Q: What surface does this nanobody cover on its target, an XRE family transcriptional regulator from Propionibacteriales?

The target sequence is: MPSNRMQELGTAVRVERRRRQLSQAAVAAATGVSREWLSRLENGAPRLEADKVLQVLDFLGVAVVRPEEHPTRADIAKAQKVAWSMELEAQPLTEEGFQKVLRKVVQHRLTRSTA

The starting nanobody is: QVQLVESGGGLVQAGGSLRLSCAASGYPVDDMLVGWFRQAPGKEREGVAAMAPGGGSTLYADSVKGRFTISRDKGKNTVYLQMDSLKPEDTATYYCAAGYLDDDGTPSSQWGQGTQVTVSS

A: It covers a mostly helical surface near the C-terminus, where the target's hydrophobic Trp84, Leu88 and Phe98 lie among polar residues such as Glu89, Glu95 and Gln99. All structures and binding effects here are computed predictions, not measurements. Mutations always belong to the nanobody, which is numbered sequentially rather than by an antibody scheme.

Q: What does Leu33Thr/Ser57Arg/Leu59Ile/Asp103Tyr do?

A: Leu33 in CDR1 rests against target Trp84, Leu88, Phe98 and Val101. In CDR2, Ser57 hydrogen-bonds to target Ser85 and Glu89, while Leu59 meets target Leu88 and Glu89. Asp103 in CDR3 has no steady partner. The candidate is predicted to diminish binding sharply and yields no reliable pose. Shrinking Leu33 or crowding the Ser57 site could be responsible.

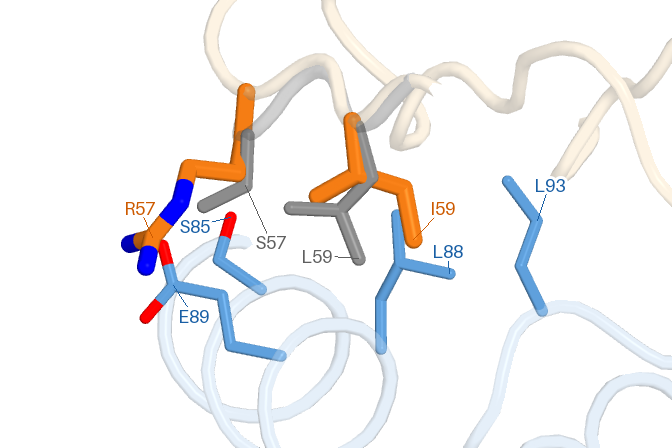
Ser57Arg/Leu59Ile near target Ser85, Leu88 and Glu89, with old side chains gray, new ones orange and target residues blue. Here and below, any dashes link polar atoms that lie close in one sampled model; the text counts only contacts that most of the models share.

Q: And Leu101Ile alone?

A: Leu101 in CDR3 lies against target Trp84 and Arg109. Predicted binding is essentially unchanged, so the starting design remains the reference, the best so far. Isoleucine keeps both contacts and adds target Val106, suggesting that either isomer suits this pose.

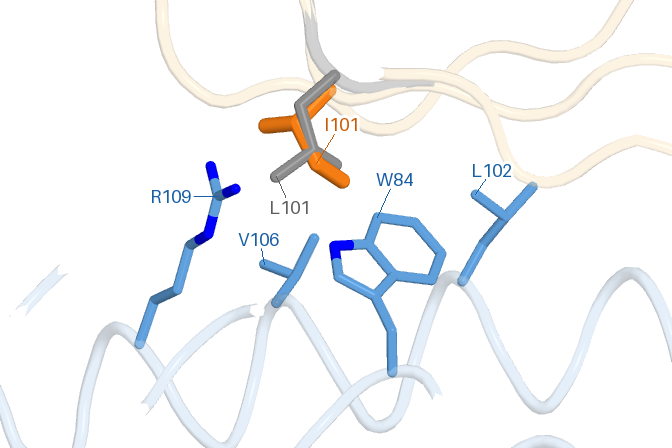
Leu101Ile with target Trp84, Leu102, Val106 and Arg109.

Q: What about Pro53Ala/Ala97Asn/Asp104Asn/Ser109Thr?

A: Pro53 in CDR2 touches target Trp84. In CDR3, Ala97 touches target Phe98, Ser109 hydrogen-bonds to target Gln99, and Asp104 has no lasting contact. These mutations are predicted to diminish binding. Ala53 still reaches Trp84, but Asn97 and Thr109 only graze the target, and a backbone hydrogen bond to target Leu93 disappears. Polar asparagine may be a poor neighbour for the Phe98 ring.

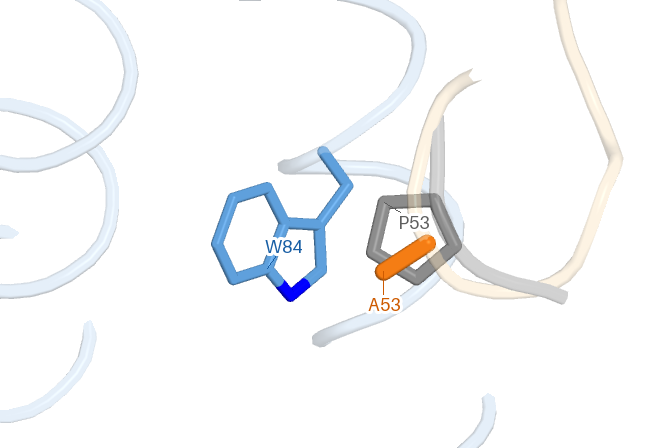
Pro53Ala beside target Trp84.

Q: How does Ala52Val/Pro53Lys/Gly56Asn/Gly99Glu fare?

A: Ala52 and Pro53 sit against target Trp84, Gly56 brushes target Ser85, and Gly99 in CDR3 skims target Trp84, Phe98 and Leu102. Predicted binding is greatly diminished. No dependable pose emerges, though placing a charged glutamate beside that hydrophobic patch is plausibly costly.

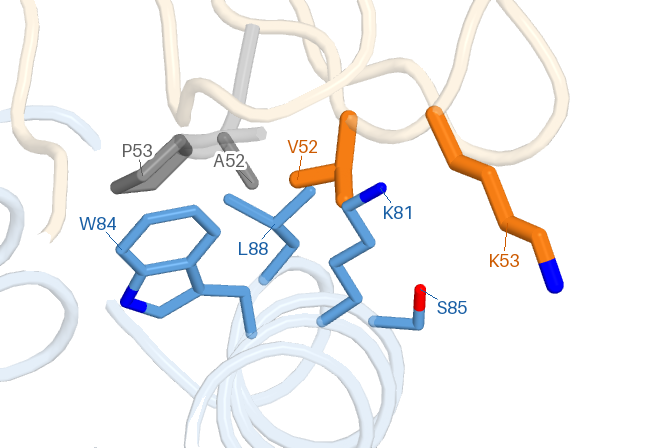
Ala52Val/Pro53Lys with target Lys81, Trp84, Ser85 and Leu88.

Q: And Gly35Pro/Pro53Lys/Gly99Tyr/Ser108Arg?

A: Pro53 leans on target Trp84, both glycines lightly touch target Phe98, and Ser108 grazes target Leu102. The set is predicted to diminish binding. Pro35 and Tyr99 press against Phe98, and Lys53 hydrogen-bonds to target Gln21, but it also approaches target Arg109. That like-charge pairing, plus a lost salt bridge between framework Arg45 and target Glu95, may outweigh the gains.

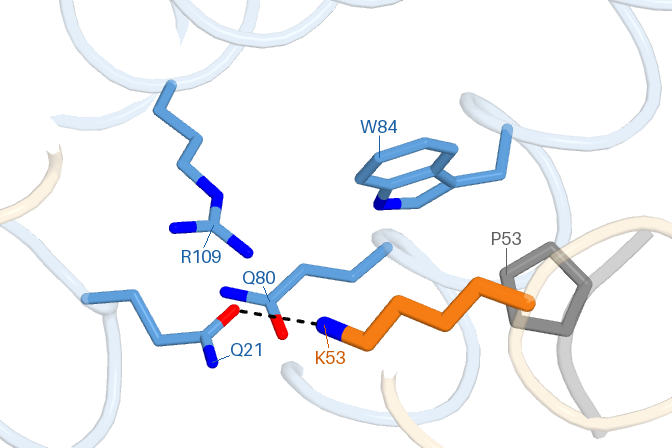
Pro53Lys with target Gln21, Gln80, Trp84 and Arg109.

Q: What happens with Asp103Tyr by itself?

A: Asp103 makes no steady target contact. The mutation is predicted to boost binding, and this candidate becomes the reference. Tyr103 has no steady partner either, so direct contacts do not explain the gain. The loops may settle differently, since Leu33 now reaches target Leu102, Pro53 target Lys81, and Leu101 target Gln80.

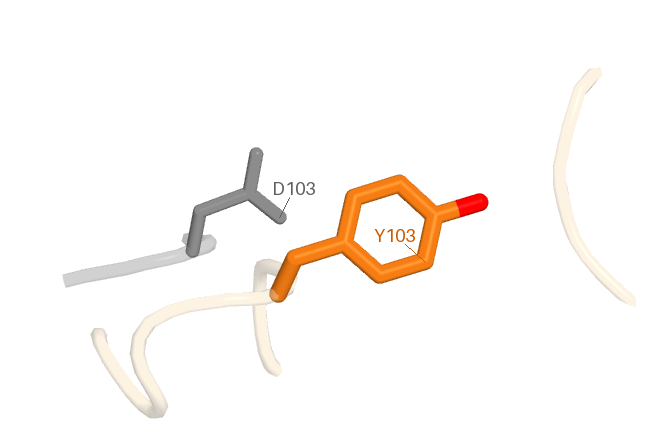
Asp103Tyr, with no target residue near enough to draw.

Q: And its neighbour, Asp104Ser?

A: Asp104 also lacks a stable partner. Here the change is predicted to diminish binding. Ser104 finds no contact, while Leu33 loses target Leu102 and Pro53 loses target Lys81, suggesting an indirect effect on loop position.

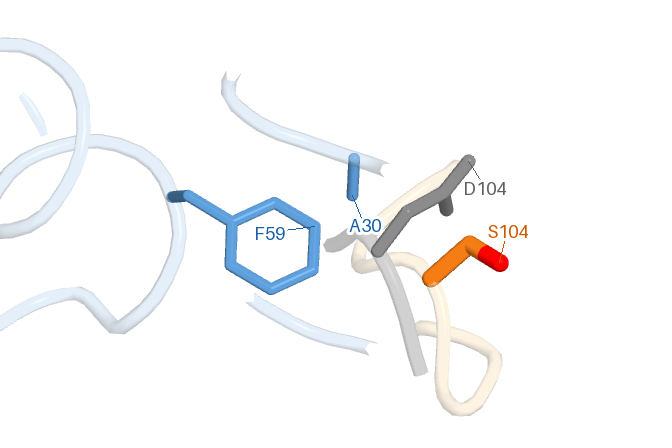
Asp104Ser with target Ala30 and Phe59.

Q: What comes of Ser57Asn/Leu59Phe/Leu101Val/Ser108Val?

A: Ser57 hydrogen-bonds to target Ser85 and Glu89, and Leu59 covers target Leu88 and Glu89. Leu101 meets target Gln80, Trp84 and Val105, while Ser108 skims target Leu102. Binding is predicted to diminish steeply. Asn57 loses the hydrogen bonds and the shorter Val101 loses Gln80, whereas Phe59 and Val108 keep the old contacts. The first two are therefore likelier culprits, though neither is isolated.

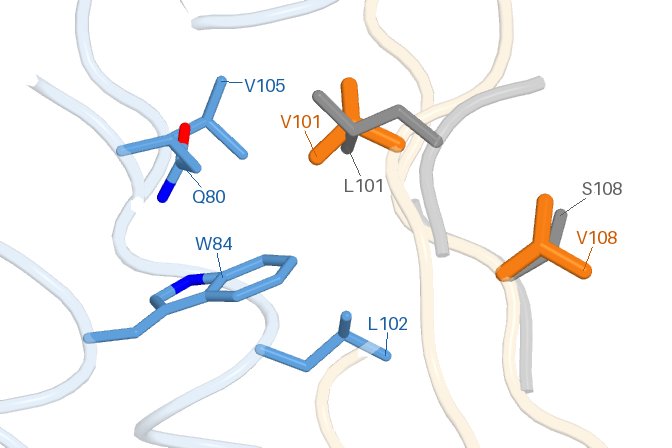
Leu101Val/Ser108Val with target Gln80, Trp84, Leu102 and Val105.

Q: How about Pro53Gly/Gly56Val/Gly99Ala/Gly105Leu?

A: Pro53 rests on target Lys81 and Trp84, and the three glycines make only glancing contacts. The combination is predicted to diminish binding greatly, with no trustworthy pose to inspect. Removing a rigid proline and three flexible glycines may distort CDR2 and CDR3.

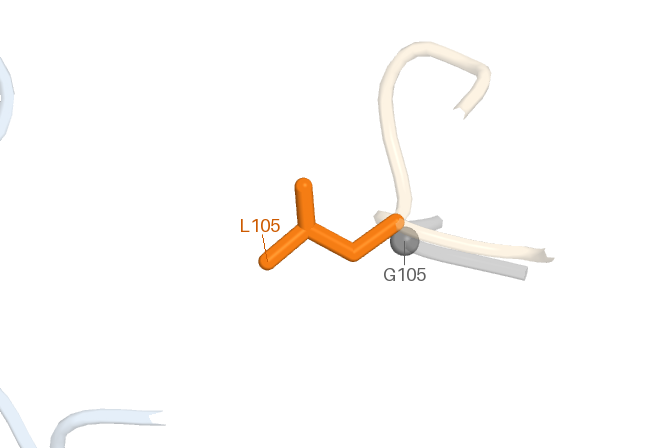
Gly105Leu laid onto the earlier pose, with no target residue close enough to show.

Q: And Leu33Met?

A: Leu33 nestles among target Trp84, Leu88, Phe98, Val101 and Leu102. Methionine is predicted to diminish binding. It keeps all those partners except Leu102, and the binder also loses packing on target Gln80 and Lys81. Branched leucine may seat this patch better than a flexible, linear chain.

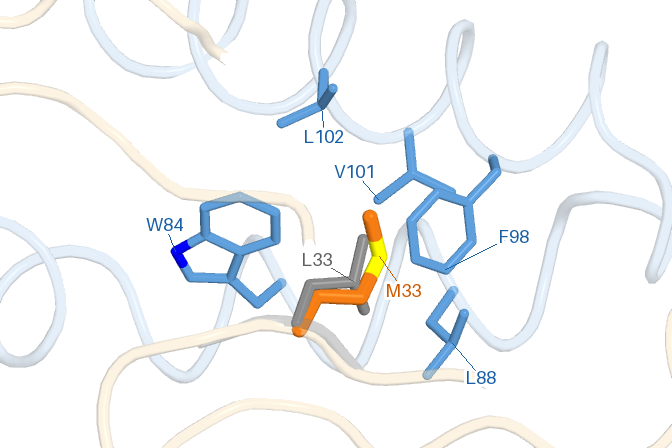
Leu33Met among target Trp84, Leu88, Phe98, Val101 and Leu102.

Q: What does Pro28Thr/Leu33Pro/Gly99Phe/Gly105Asn give?

A: Pro28 in CDR1 has no steady contact, Leu33 occupies that hydrophobic patch, Gly99 borders it, and Gly105 brushes target Val105. Predicted binding is much diminished, and the binder cannot be placed with confidence. Proline at 33 could both remove packing and strain the backbone.

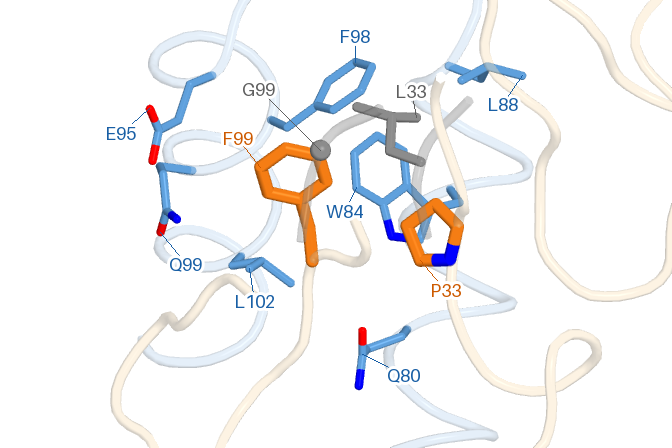
Leu33Pro/Gly99Phe near target Trp84, Leu88, Glu95 and Phe98.

Q: And Pro28Thr/Leu33Tyr/Gly99Glu/Tyr103Arg?

A: Leu33 and, more faintly, Gly99 touch target Trp84 and Phe98, while Pro28 and Tyr103 have no regular partners. This too is predicted to diminish binding sharply, leaving no reliable pose. A bulky tyrosine or a charged glutamate may fit the patch badly.

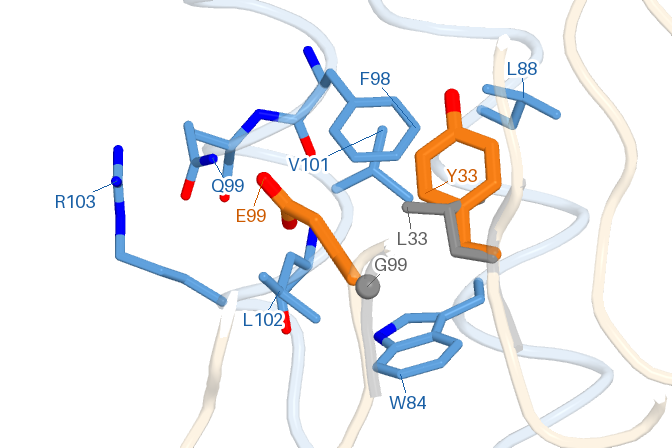
Leu33Tyr/Gly99Glu laid onto the earlier pose, near target Trp84, Leu88, Phe98 and Leu102.

Q: What about Gly99Phe/Leu101Ile/Asp104Ser/Ser108Met?

A: Gly99 skims the hydrophobic patch, Leu101 meets target Gln80, Trp84 and Val105, Asp104 has no steady contact, and Ser108 grazes target Leu102. Together they are predicted to boost binding, and all four enter the reference.

The pose shifts. Phe99 lies against target Glu95 and Phe98. Ile101 contacts target Ile76, Gln80, Leu102, Val105, Val106 and Leu110, and its backbone hydrogen-bonds to Gln80, as does binder Tyr27. The Met108 backbone bonds to target Gln99. Broader CDR3 packing seems to compensate for Leu33 giving up several contacts. The gain probably depends on the combination, since Leu101Ile alone leaves predicted binding level and Asp104Ser alone diminishes it.

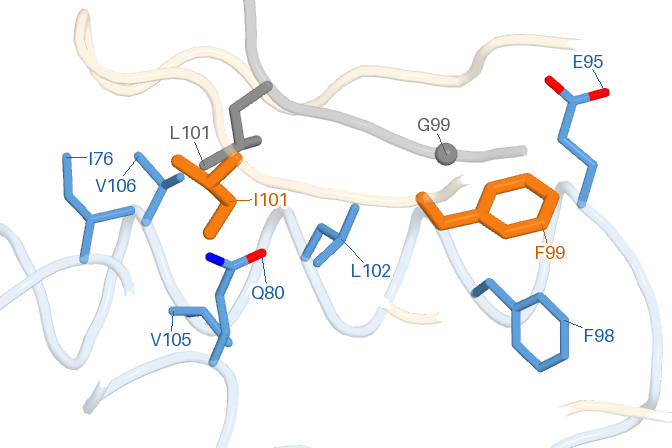
Leu101Ile/Gly99Phe with target Ile76, Gln80, Glu95, Phe98 and Leu102.

Q: What follows from Tyr103Gly?

A: In the shifted pose, Tyr103 lies against target Arg73. Removing the ring is predicted to diminish binding. Gly103 hardly reaches Arg73, and both Tyr27 and Ile101 lose their hydrogen bonds to target Gln80. The tyrosine may help hold CDR3 in place.

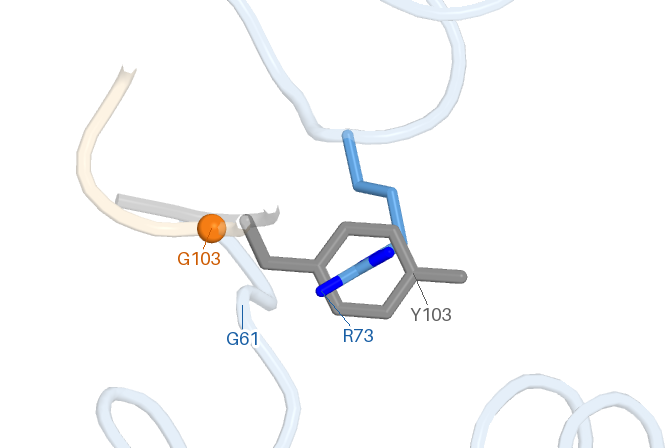
Tyr103Gly with target Gly61 and Arg73.

Q: And Ile101Leu/Met108Ser/Ser109Thr?

A: Ile101 fills its aliphatic cluster, the Met108 backbone bonds to target Gln99, and Ser109 bonds to both target Glu95 and Gln99. The prediction is diminished binding. Leu101 misses target Val106 and Leu110, Ser108 loses the backbone bond, and Thr109 keeps only Gln99. These modest losses probably add up.

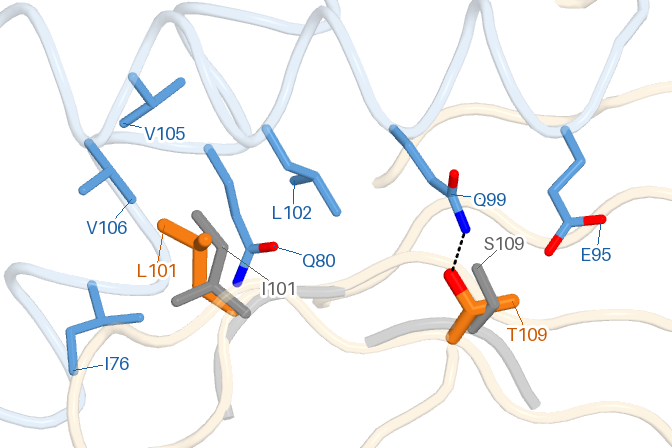
Ile101Leu/Ser109Thr with target Ile76, Gln80, Glu95, Gln99 and Val106.

Q: How does Asp30Gln/Gly105Val/Pro107Ser do?

A: Asp30 in CDR1 forms a salt bridge with target Lys81. Gly105 brushes target Ile76 and Val106, and Pro107 rests on target Leu102, Arg103 and Val106. This candidate is predicted to boost binding and takes over as the reference. Binder Val105 packs against target Pro71, Val106 and Leu110. Ser107 keeps Leu102 and hydrogen-bonds to target Gln99, and framework Trp111 gains a bond to target Glu95. These additions apparently outweigh the salt bridge that Gln30 gives up.

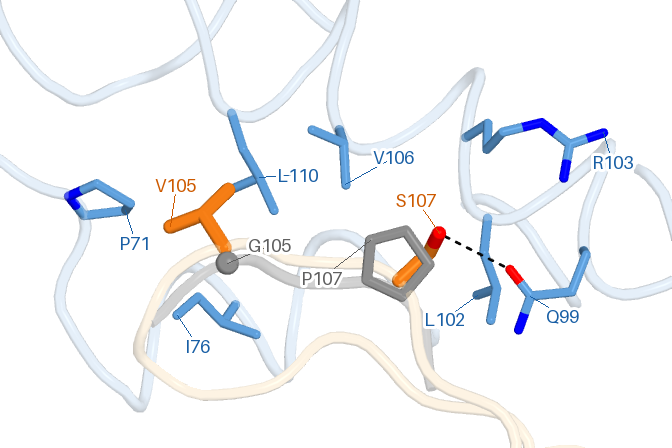
Pro107Ser/Gly105Val with target Pro71, Gln99, Leu102, Val106 and Leu110.

Q: What about Tyr27Ser/Asp31Met/Thr58Arg/Asp102Ile?

A: Tyr27 hydrogen-bonds to target Gln80, while Asp31 touches target Ala77 and pairs with target Lys81. Thr58 and Asp102 only graze target Leu88 and Ile76, respectively. The mutations are predicted to diminish binding severely. The pose moves, and none of the new residues holds a steady contact. Losing the polar anchors in CDR1 is a plausible cause.

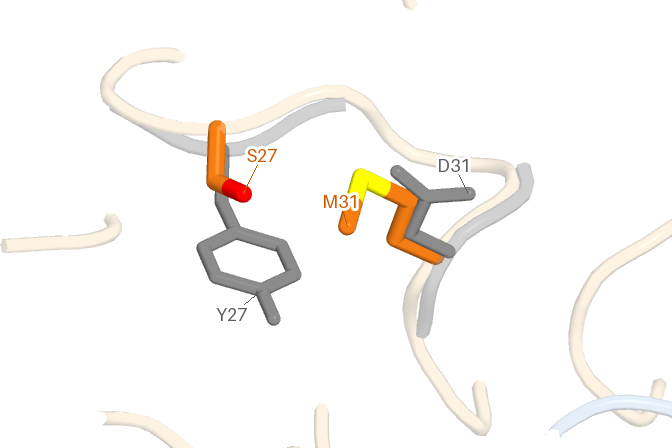
Asp31Met/Tyr27Ser, with no target residue within drawing range.

Q: And Asp102Trp/Val105Phe/Met108Gln?

A: Asp102 skims target Ile76, binder Val105 sits among target Pro71, Val106 and Leu110, and the Met108 backbone bonds to target Gln99. Predicted binding is strongly diminished. In an altered pose, Trp102 has no stable partner, Phe105 retains only Leu110, and Gln108 loses the bond. The CDR1 links to target Gln80 and Lys81 also vanish. The large rings may be too bulky for the previous arrangement.

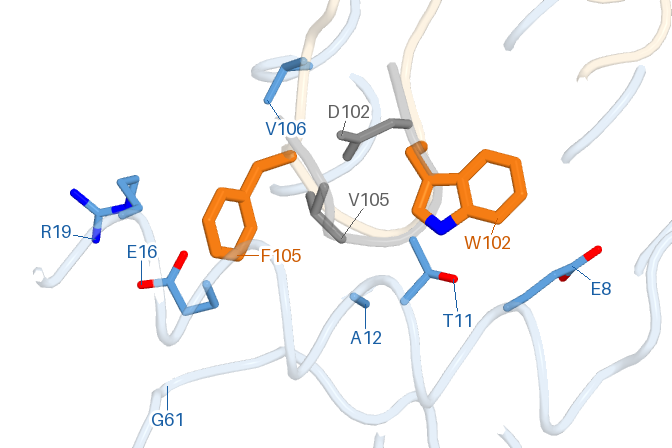
Val105Phe/Asp102Trp with target residues including Glu16, Arg19 and Val106.

Q: Which design comes out best overall?

A: It carries Asp30Gln/Gly99Phe/Leu101Ile/Asp103Tyr/Asp104Ser/Gly105Val/Pro107Ser/Ser108Met. It is predicted to boost binding greatly over the start, with a confidently modelled interface.

Its sequence is: QVQLVESGGGLVQAGGSLRLSCAASGYPVQDMLVGWFRQAPGKEREGVAAMAPGGGSTLYADSVKGRFTISRDKGKNTVYLQMDSLKPEDTATYYCAAFYIDYSVTSMSQWGQGTQVTVSS

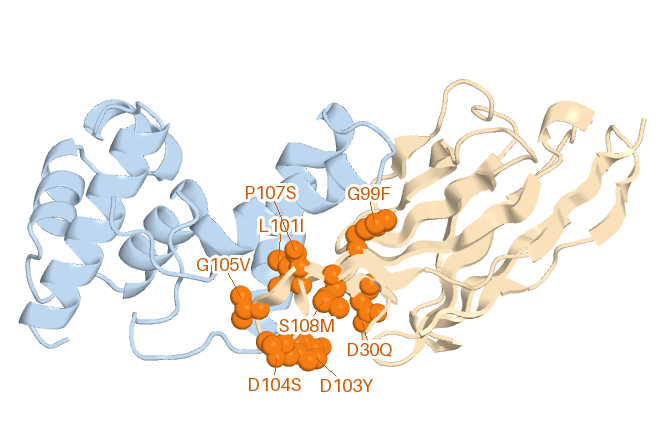
The whole final complex, with the target pale blue, the binder pale orange and side chains that differ from the start as orange spheres.

Q: What does this target want from a binder?

A: The predictions favor hydrophobic cover on two patches. Binder Leu33, Phe37, Ala50, Pro53, Leu59 and Phe99 cover the region around target Trp84, Leu88 and Phe98. The compact, branched binder residues Ile101 and Val105 suit the region around target Val106 and Leu110, with aromatic Tyr103 against target Arg73.

Around these, they favor matched polar partners: Tyr27 for target Gln80, acidic Asp31 for target Lys81, Arg45 and Trp111 for target Glu95, and small hydroxyl side chains at 107 and 109 for target Gln99.

They argue against replacing Leu33 or stripping the ring from Tyr103. Less certainly, because these changes come only in groups, they disfavor replacing Pro53, putting glutamate at 99, adding large rings at 102 and 105, and removing Tyr27 and Asp31. They also favor judging CDR3 mutations together, since a side chain's value can depend on the pose its neighbours produce.